Interviewer: The target is the phenylalanine–tRNA ligase beta subunit from Weeksellaceae, possibly just one domain of it, and the binder is a 74-residue minibinder.

Target sequence: MQRSNLNWRSSYVLEMPLKFKDIPKFNKIRRDLALLIDKNINYQDLYQTAKKNKSPFIKDINLFDVYEGKNLPEGKKSYAMSFELLNEEKTLEEKEISEVMDSLIKAFQKEYNAELRS

Starting binder: MKKLSKEELIMLRAMLDNFQKYDFEYRERIDRMKEQEGGSEDDDEVQIAYKILRFRYQMENFLLKILDEQEEAQ

Backbone model:
Amino acid sequence: MQRSNLNWRSSYVLEMPLKFKDIPKFNKIRRDLALLIDKNINYQDLYQTAKKNKSPFIKDINLFDVYEGKNLPEGKKSYAMSFELLNEEKTLEEKEISEVMDSLIKAFQKEYNAELRS
Amino acid sequence: MKKLSKEELIMLRAMLDNFQKYDFEYRERIDRMKEQEGGSEDDDEVQIAYKILRFRYQMENFLLKILDEQEEAQ
Repeated sequence: MQRSNLNWRSSYVLEMPLKFKDIPKFNKIRRDLALLIDKNINYQDLYQTAKKNKSPFIKDINLFDVYEGKNLPEGKKSYAMSFELLNEEKTLEEKEISEVMDSLIKAFQKEYNAELRS
Repeated sequence: MKKLSKEELIMLRAMLDNFQKYDFEYRERIDRMKEQEGGSEDDDEVQIAYKILRFRYQMENFLLKILDEQEEAQ
């Protein structure tokens, strides 16, 4: 009887729990900021501002490029900083990443009048 | 994480203070090279100075991370 077979298979499927996918470890996520700042601002100050951020997800901070060229406004320099983000307990969601980066950007803007470069 | 001695931490902080203390002077020297009569950002001397400036910032970043690791170990 086709109906009884279908009922048995539906019942059997409901008794099988979903297997959890093994998650070995969470990868760090890198996000970069290119900041336009006054020439007199020290990198150590920017670094300390980023370290004071409340987010537990910021695991590493790097300065990987500096530019002081003729294509910048007078008295300005450009810093390219990178931030490695990780949550050791779960995969970071894009919203969480954006909130961390927005908090960093706001702190740099407030404390140093920094502008983002595209 | 290896803990640095008191003397090593003092030297590390002195190195970081040196980078900050002379950063403005070094950048002002580059500006003077570019702005002098006949000067240009494209001059080899200016381009070498930019490479040295970038190296100074990379070293500063490296030392800051060492200091943070030591403070977290406290």

What does the site look like?

Designer: A target helix carrying Tyr43, Gln44, Tyr47 and Lys51 lies beside a strand running from Asp60 to Val66, with Glu68 in the following loop. The binder meets them with two helices. All structures and outcomes here come from computation, and no affinity is measured.

Interviewer: Each trial is compared with the parent, the best design so far. Does Asp42Tyr push predicted affinity up or down?

Designer: Neither, it seems. The binder's loop aspartate has no steady target contact, and the variant's placement is uncertain, so the parent stays.

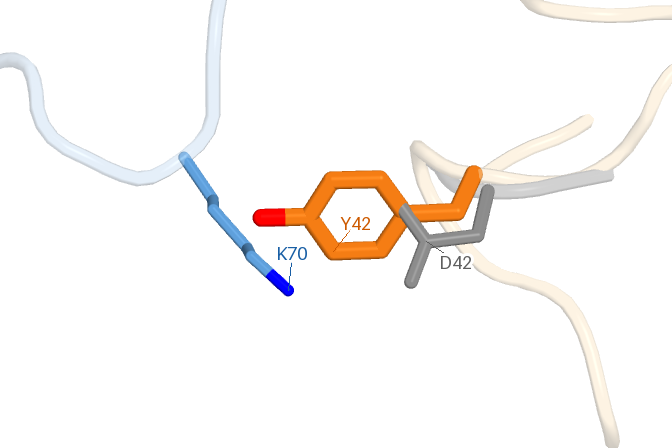
Asp42Tyr overlaid on the parent's pose near target Lys70, with the old side chain gray, the new one orange and target residues blue. Here and below, any dashes link polar atoms that lie close in one sampled model; a bond that most other predictions lack is treated as absent in the text.

Interviewer: Does Asn61Ile improve predicted binding?

Designer: No, it declines. On the binder's second helix, Asn61 hydrogen-bonds to target Tyr43 and Asn62. Isoleucine's side chain cannot do that, which may explain why the variant has no reliable pose.

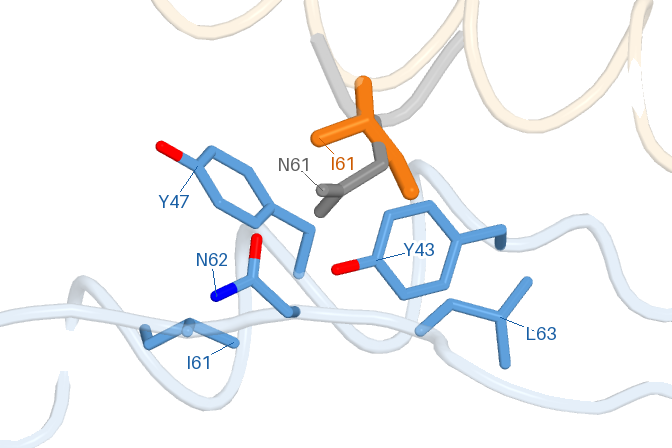
Asn61Ile with target Tyr43, Tyr47, Asn62 and Leu63.

Interviewer: Can Lys34Arg out-bind the parent in the predictions?

Designer: No, it ties. This first-helix lysine grazes target Glu68, and arginine merely brushes Gly69 and Lys70 as well.

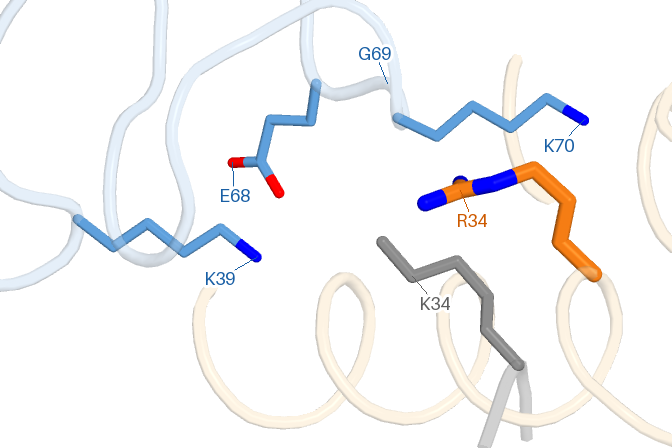
Lys34Arg near target Glu68, Gly69 and Lys70.

Interviewer: How is Arg27Lys + Asp68Gly predicted to fare?

Designer: Worse, with no trustworthy pose. In the parent, first-helix Arg27 hydrogen-bonds to the backbone of target Lys39, while second-helix Asp68 bonds to target Tyr47 and forms a salt bridge with Lys51. Glycine offers neither interaction and can destabilize a helix, but this trial cannot separate the swaps.

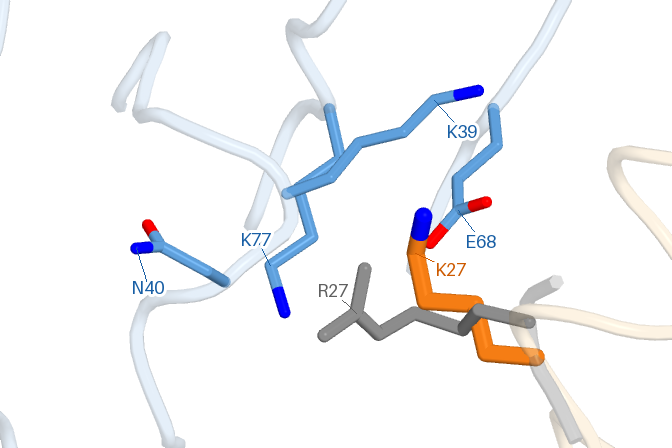
Arg27Lys overlaid on the parent's pose near target Lys39, Glu68 and Lys77.

Interviewer: Is the computed effect of Glu41Asp + Glu60Gln enhancing, neutral or detrimental?

Designer: Neutral. In the binder's loop, Asp41 settles against target Gly69 and Lys70 and bonds to the latter's backbone, where glutamate only skims. On the second helix, Gln60 gives up glutamate's contacts with target Tyr43 and Gln44. The changes may offset each other.

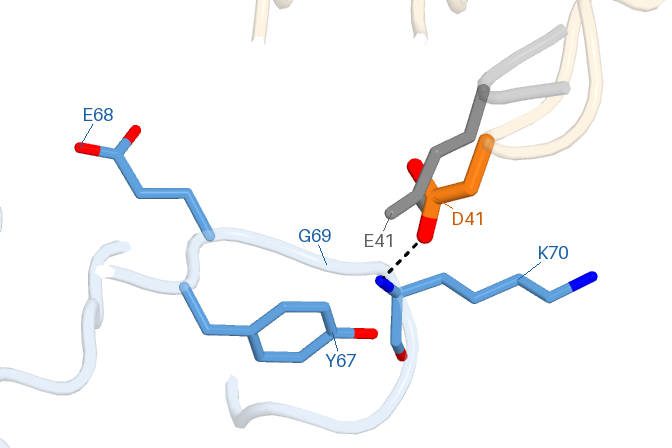
Glu41Asp beside target Gly69 and Lys70.

Interviewer: Does predicted binding survive Lys65Arg intact?

Designer: Yes, intact. Arginine keeps this second-helix position's salt bridge to target Asp60 and hydrogen bond to Asn62, though it loses contact with Tyr47. Either positive side chain seems to serve.

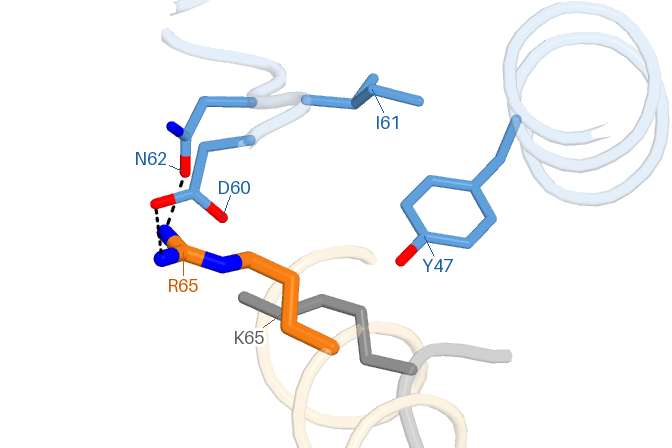
Lys65Arg with target Tyr47, Asp60 and Asn62.

Interviewer: Which way does Asp68Lys move predicted affinity?

Designer: Down. The binder's aspartate pairs with target Lys51, so lysine would put two positive charges together. Repulsion is a plausible cause, though the variant's pose is too uncertain to show it.

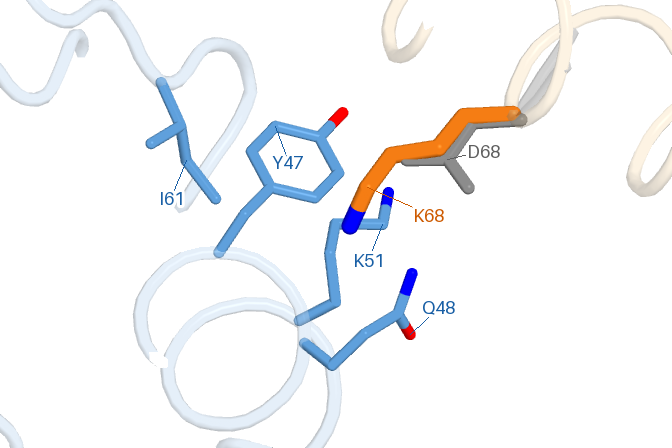
Asp68Lys overlaid on the parent's pose near target Tyr47 and Lys51.

Interviewer: Is binding expected to improve with Asn61Gln?

Designer: No, it is on a par. Glutamine still touches target Tyr43 and Asn62, but hydrogen-bonds to the backbone of Leu63 instead. Unlike isoleucine, it keeps an amide, which suggests this position needs hydrogen bonding more than a particular partner.

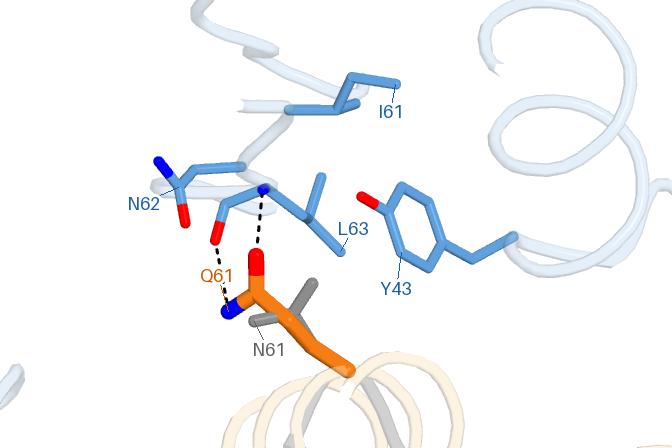
Asn61Gln with target Tyr43, Asn62 and Leu63, the old binder overlaid on the new pose.

Interviewer: Can Phe24Val beat the parent's modelled binding?

Designer: Yes, it can, and it becomes the parent. The first-helix phenylalanine has no lasting target contact, and valine hardly reaches target Asn40. Elsewhere, binder Glu60 and Lys65 lose contact with target Tyr43 and Tyr47, respectively. These contacts don't explain the gain.

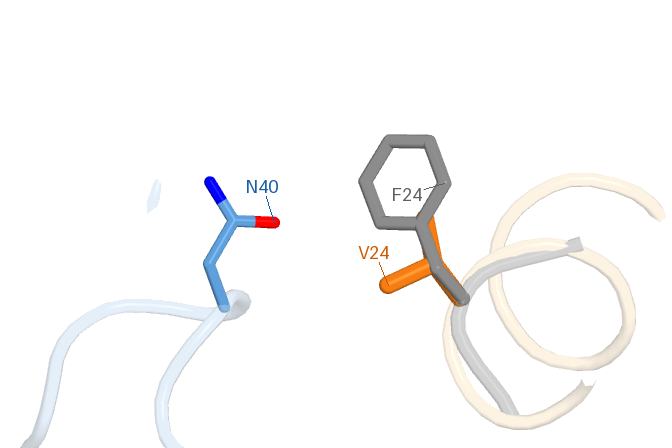
Phe24Val near target Asn40, the old binder overlaid on the new pose.

Interviewer: How does Asp68Phe fare in the predictions?

Designer: About equally. The binder loses its hydrogen bond to target Tyr47 and salt bridge to Lys51, but the ring lies against both and Gln48. Nonpolar contact apparently makes up for the polar bonds.

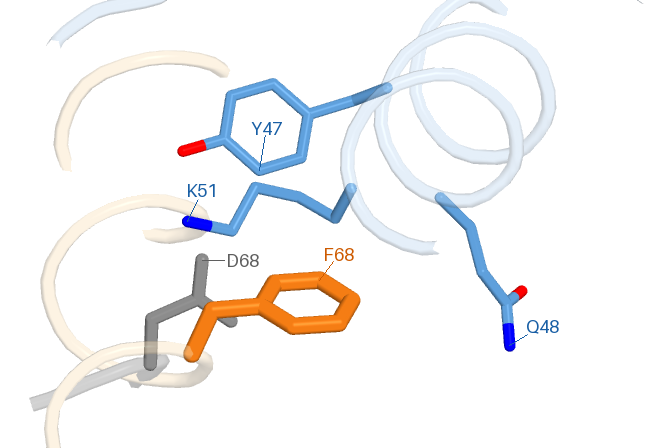
Asp68Phe against target Tyr47, Gln48 and Lys51.

Interviewer: How would you classify the predicted effect of Gln20Asp + Gln36Glu?

Designer: Detrimental, with no dependable pose. First-helix Gln20 rests against target Asn42 and Gln44, while the binder's loop residue Gln36 has no stable contact. That makes Gln20Asp the likelier cause, but both swaps add negative charge and neither is tested alone.

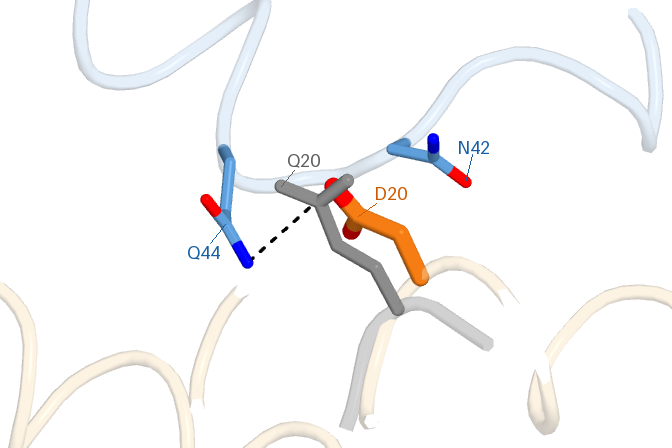
Gln20Asp beside target Asn42 and Gln44.

Interviewer: Does modelled binding come through Tyr50Asn intact?

Designer: No, it weakens, and the pose becomes uncertain. This second-helix tyrosine hydrogen-bonds to the backbone of target Glu68. Asparagine may be too short to reach it.

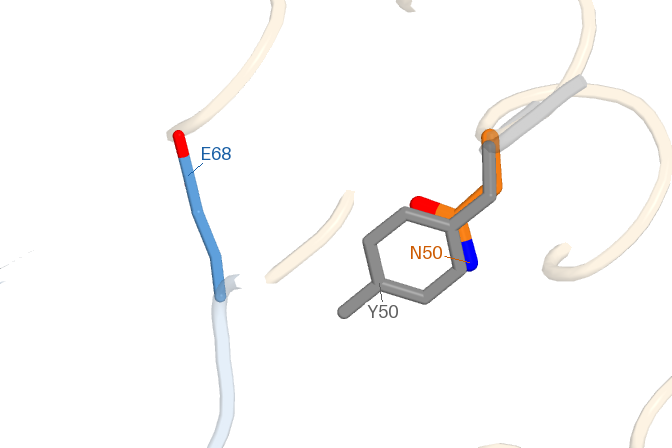
Tyr50Asn overlaid on the parent's pose near target Glu68.

Interviewer: Does Tyr57Leu send predicted affinity up or down?

Designer: Up, by a large margin, making it the new parent. The second-helix tyrosine touches target Leu63, Val66 and Tyr79, hydrogen-bonding to the last. Leucine keeps only the packing with Leu63 and Tyr79. However, binder Gln58 now bonds to the backbone of target Leu63, and binder Asn61 and Lys65 meet target Tyr47. The smaller hydrophobic side chain may let the helix seat better.

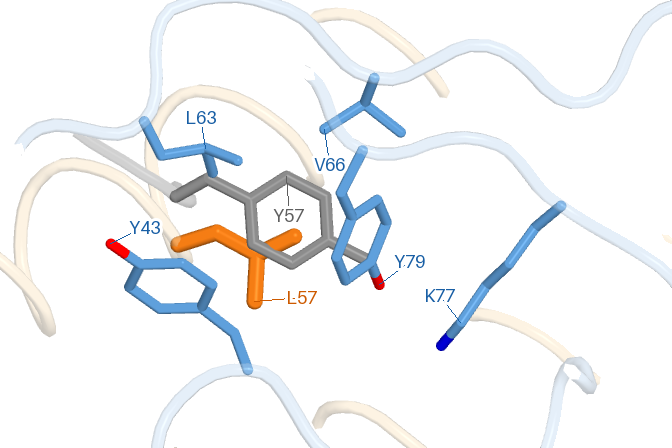
Tyr57Leu with target Leu63, Val66 and Tyr79.

Interviewer: Does Val24Ile + Arg54Glu improve computed binding?

Designer: No, it declines. Binder Ile24 gains contact with target Val66 and Glu68, but second-helix position 54 loses its salt bridge to target Asp65. The binder shifts, pulling its Leu16 and Gln20 off target Gln44 and Asn42. Reversing the charge near an aspartate is a reasonable suspect, though either swap could contribute.

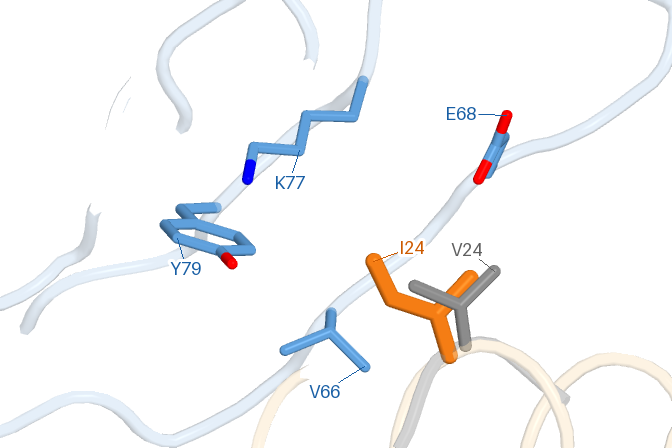
Val24Ile with target Val66 and Glu68, the old binder overlaid on the new pose.

Interviewer: Can Arg27Lys + Glu41Asp out-bind the parent, as modelled?

Designer: No, it ties, in a shifted pose. Binder position 27 trades target Lys39 and Glu68 for a salt bridge with Asp65 and a bond to the backbone of Val66. Binder position 41 loses its hold on target Gly69 and Lys70. So lysine is tolerable at 27, at least in this combination.

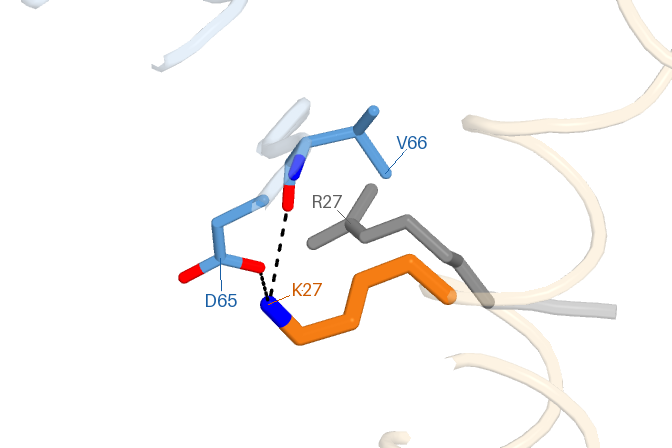
Arg27Lys with target Asp65 and Val66, the old binder overlaid on the new pose.

Interviewer: How is Gln20Asn expected to fare?

Designer: About equally. The shorter amide stays against target Asn42 and Gln44 and adds a hydrogen bond to Gln44, without a clear benefit.

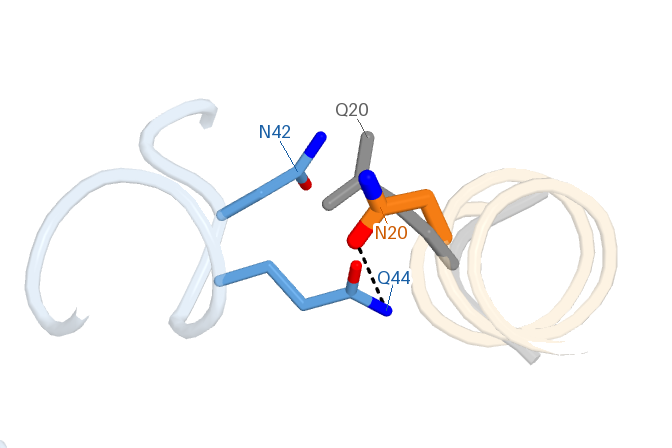
Gln20Asn beside target Asn42 and Gln44.

Interviewer: Is Asp68Ser enhancing, neutral or detrimental for predicted affinity?

Designer: Neutral. Serine replaces the salt bridge to target Lys51 with a hydrogen bond and drops the bond to Tyr47. As with phenylalanine, a negative charge appears optional here.

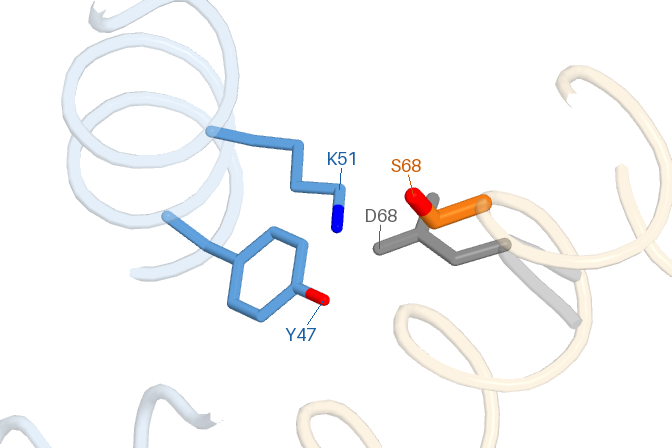
Asp68Ser with target Tyr47 and Lys51.

Interviewer: Does predicted binding survive Leu53Phe + Glu60Gln?

Designer: Yes, and it improves, so both second-helix swaps are kept. Leu53 scarcely reaches target Glu68, whereas Phe53 presses against Val66. Gln60 exchanges a hydrogen bond to target Gln44 for contact with Tyr43. The pose shifts: binder Asp23 meets target Val66 and Tyr79, while binder Leu16 and Arg27 lose their bonds to target Gln44 and Lys39. Covering Val66 with a ring plausibly helps, but neither swap is isolated.

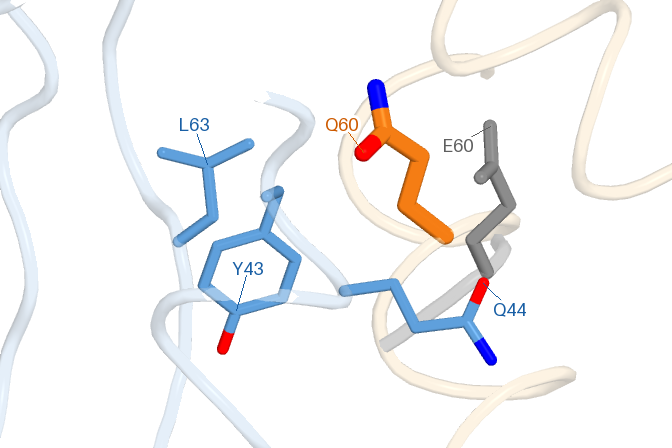
Glu60Gln with target Tyr43, Gln44 and Leu63.

Interviewer: Which design is best overall?

Designer: That one, carrying Phe24Val + Leu53Phe + Tyr57Leu + Glu60Gln. It is predicted to bind far better than the start, with a confidently modelled interface.

Final binder: MKKLSKEELIMLRAMLDNFQKYDVEYRERIDRMKEQEGGSEDDDEVQIAYKIFRFRLQMQNFLLKILDEQEEAQ

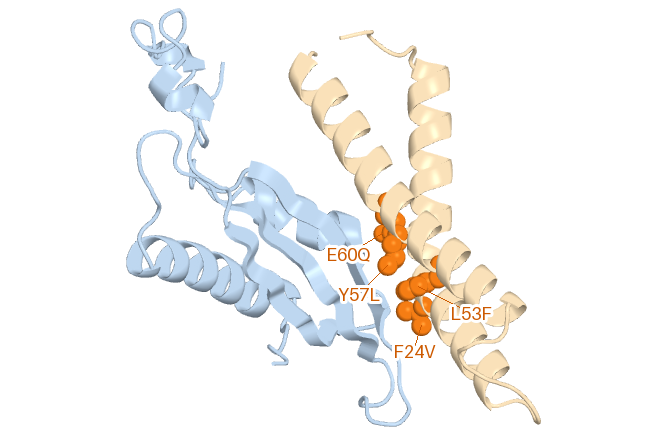
The final complex, with the target pale blue, the binder pale orange and side chains that differ from the start as orange spheres.

Interviewer: What does this target want from a binder?

Designer: The predictions favor hydrophobic cover for the target's strand from Leu63 to Val66. Binder Leu57 lies along it and gives the clearest gain, while Val24 and Phe53 converge on target Val66. Binder Gln60 and Leu64 cover target Tyr43, with Leu64 also reaching Gln44 and Tyr47.

Around that core, they favor polar partners: a neutral amide at binder position 20 for target Asn42 and Gln44, another at 61 for Asn62 and the Leu63 backbone, and lysine or arginine at 65 for target Asp60. Binder Asp23 bonds to target Tyr79, though it is never varied. Facing target Lys51, binder position 68 accepts aspartate, serine or phenylalanine.

In the binder, they disfavor lysine at 68, isoleucine at 61, asparagine at 50, and the bulkier tyrosine and phenylalanine at 57 and 24, respectively. Aspartate at 20, glutamate at 54 and glycine at 68 also call for caution, though each loses only alongside another swap.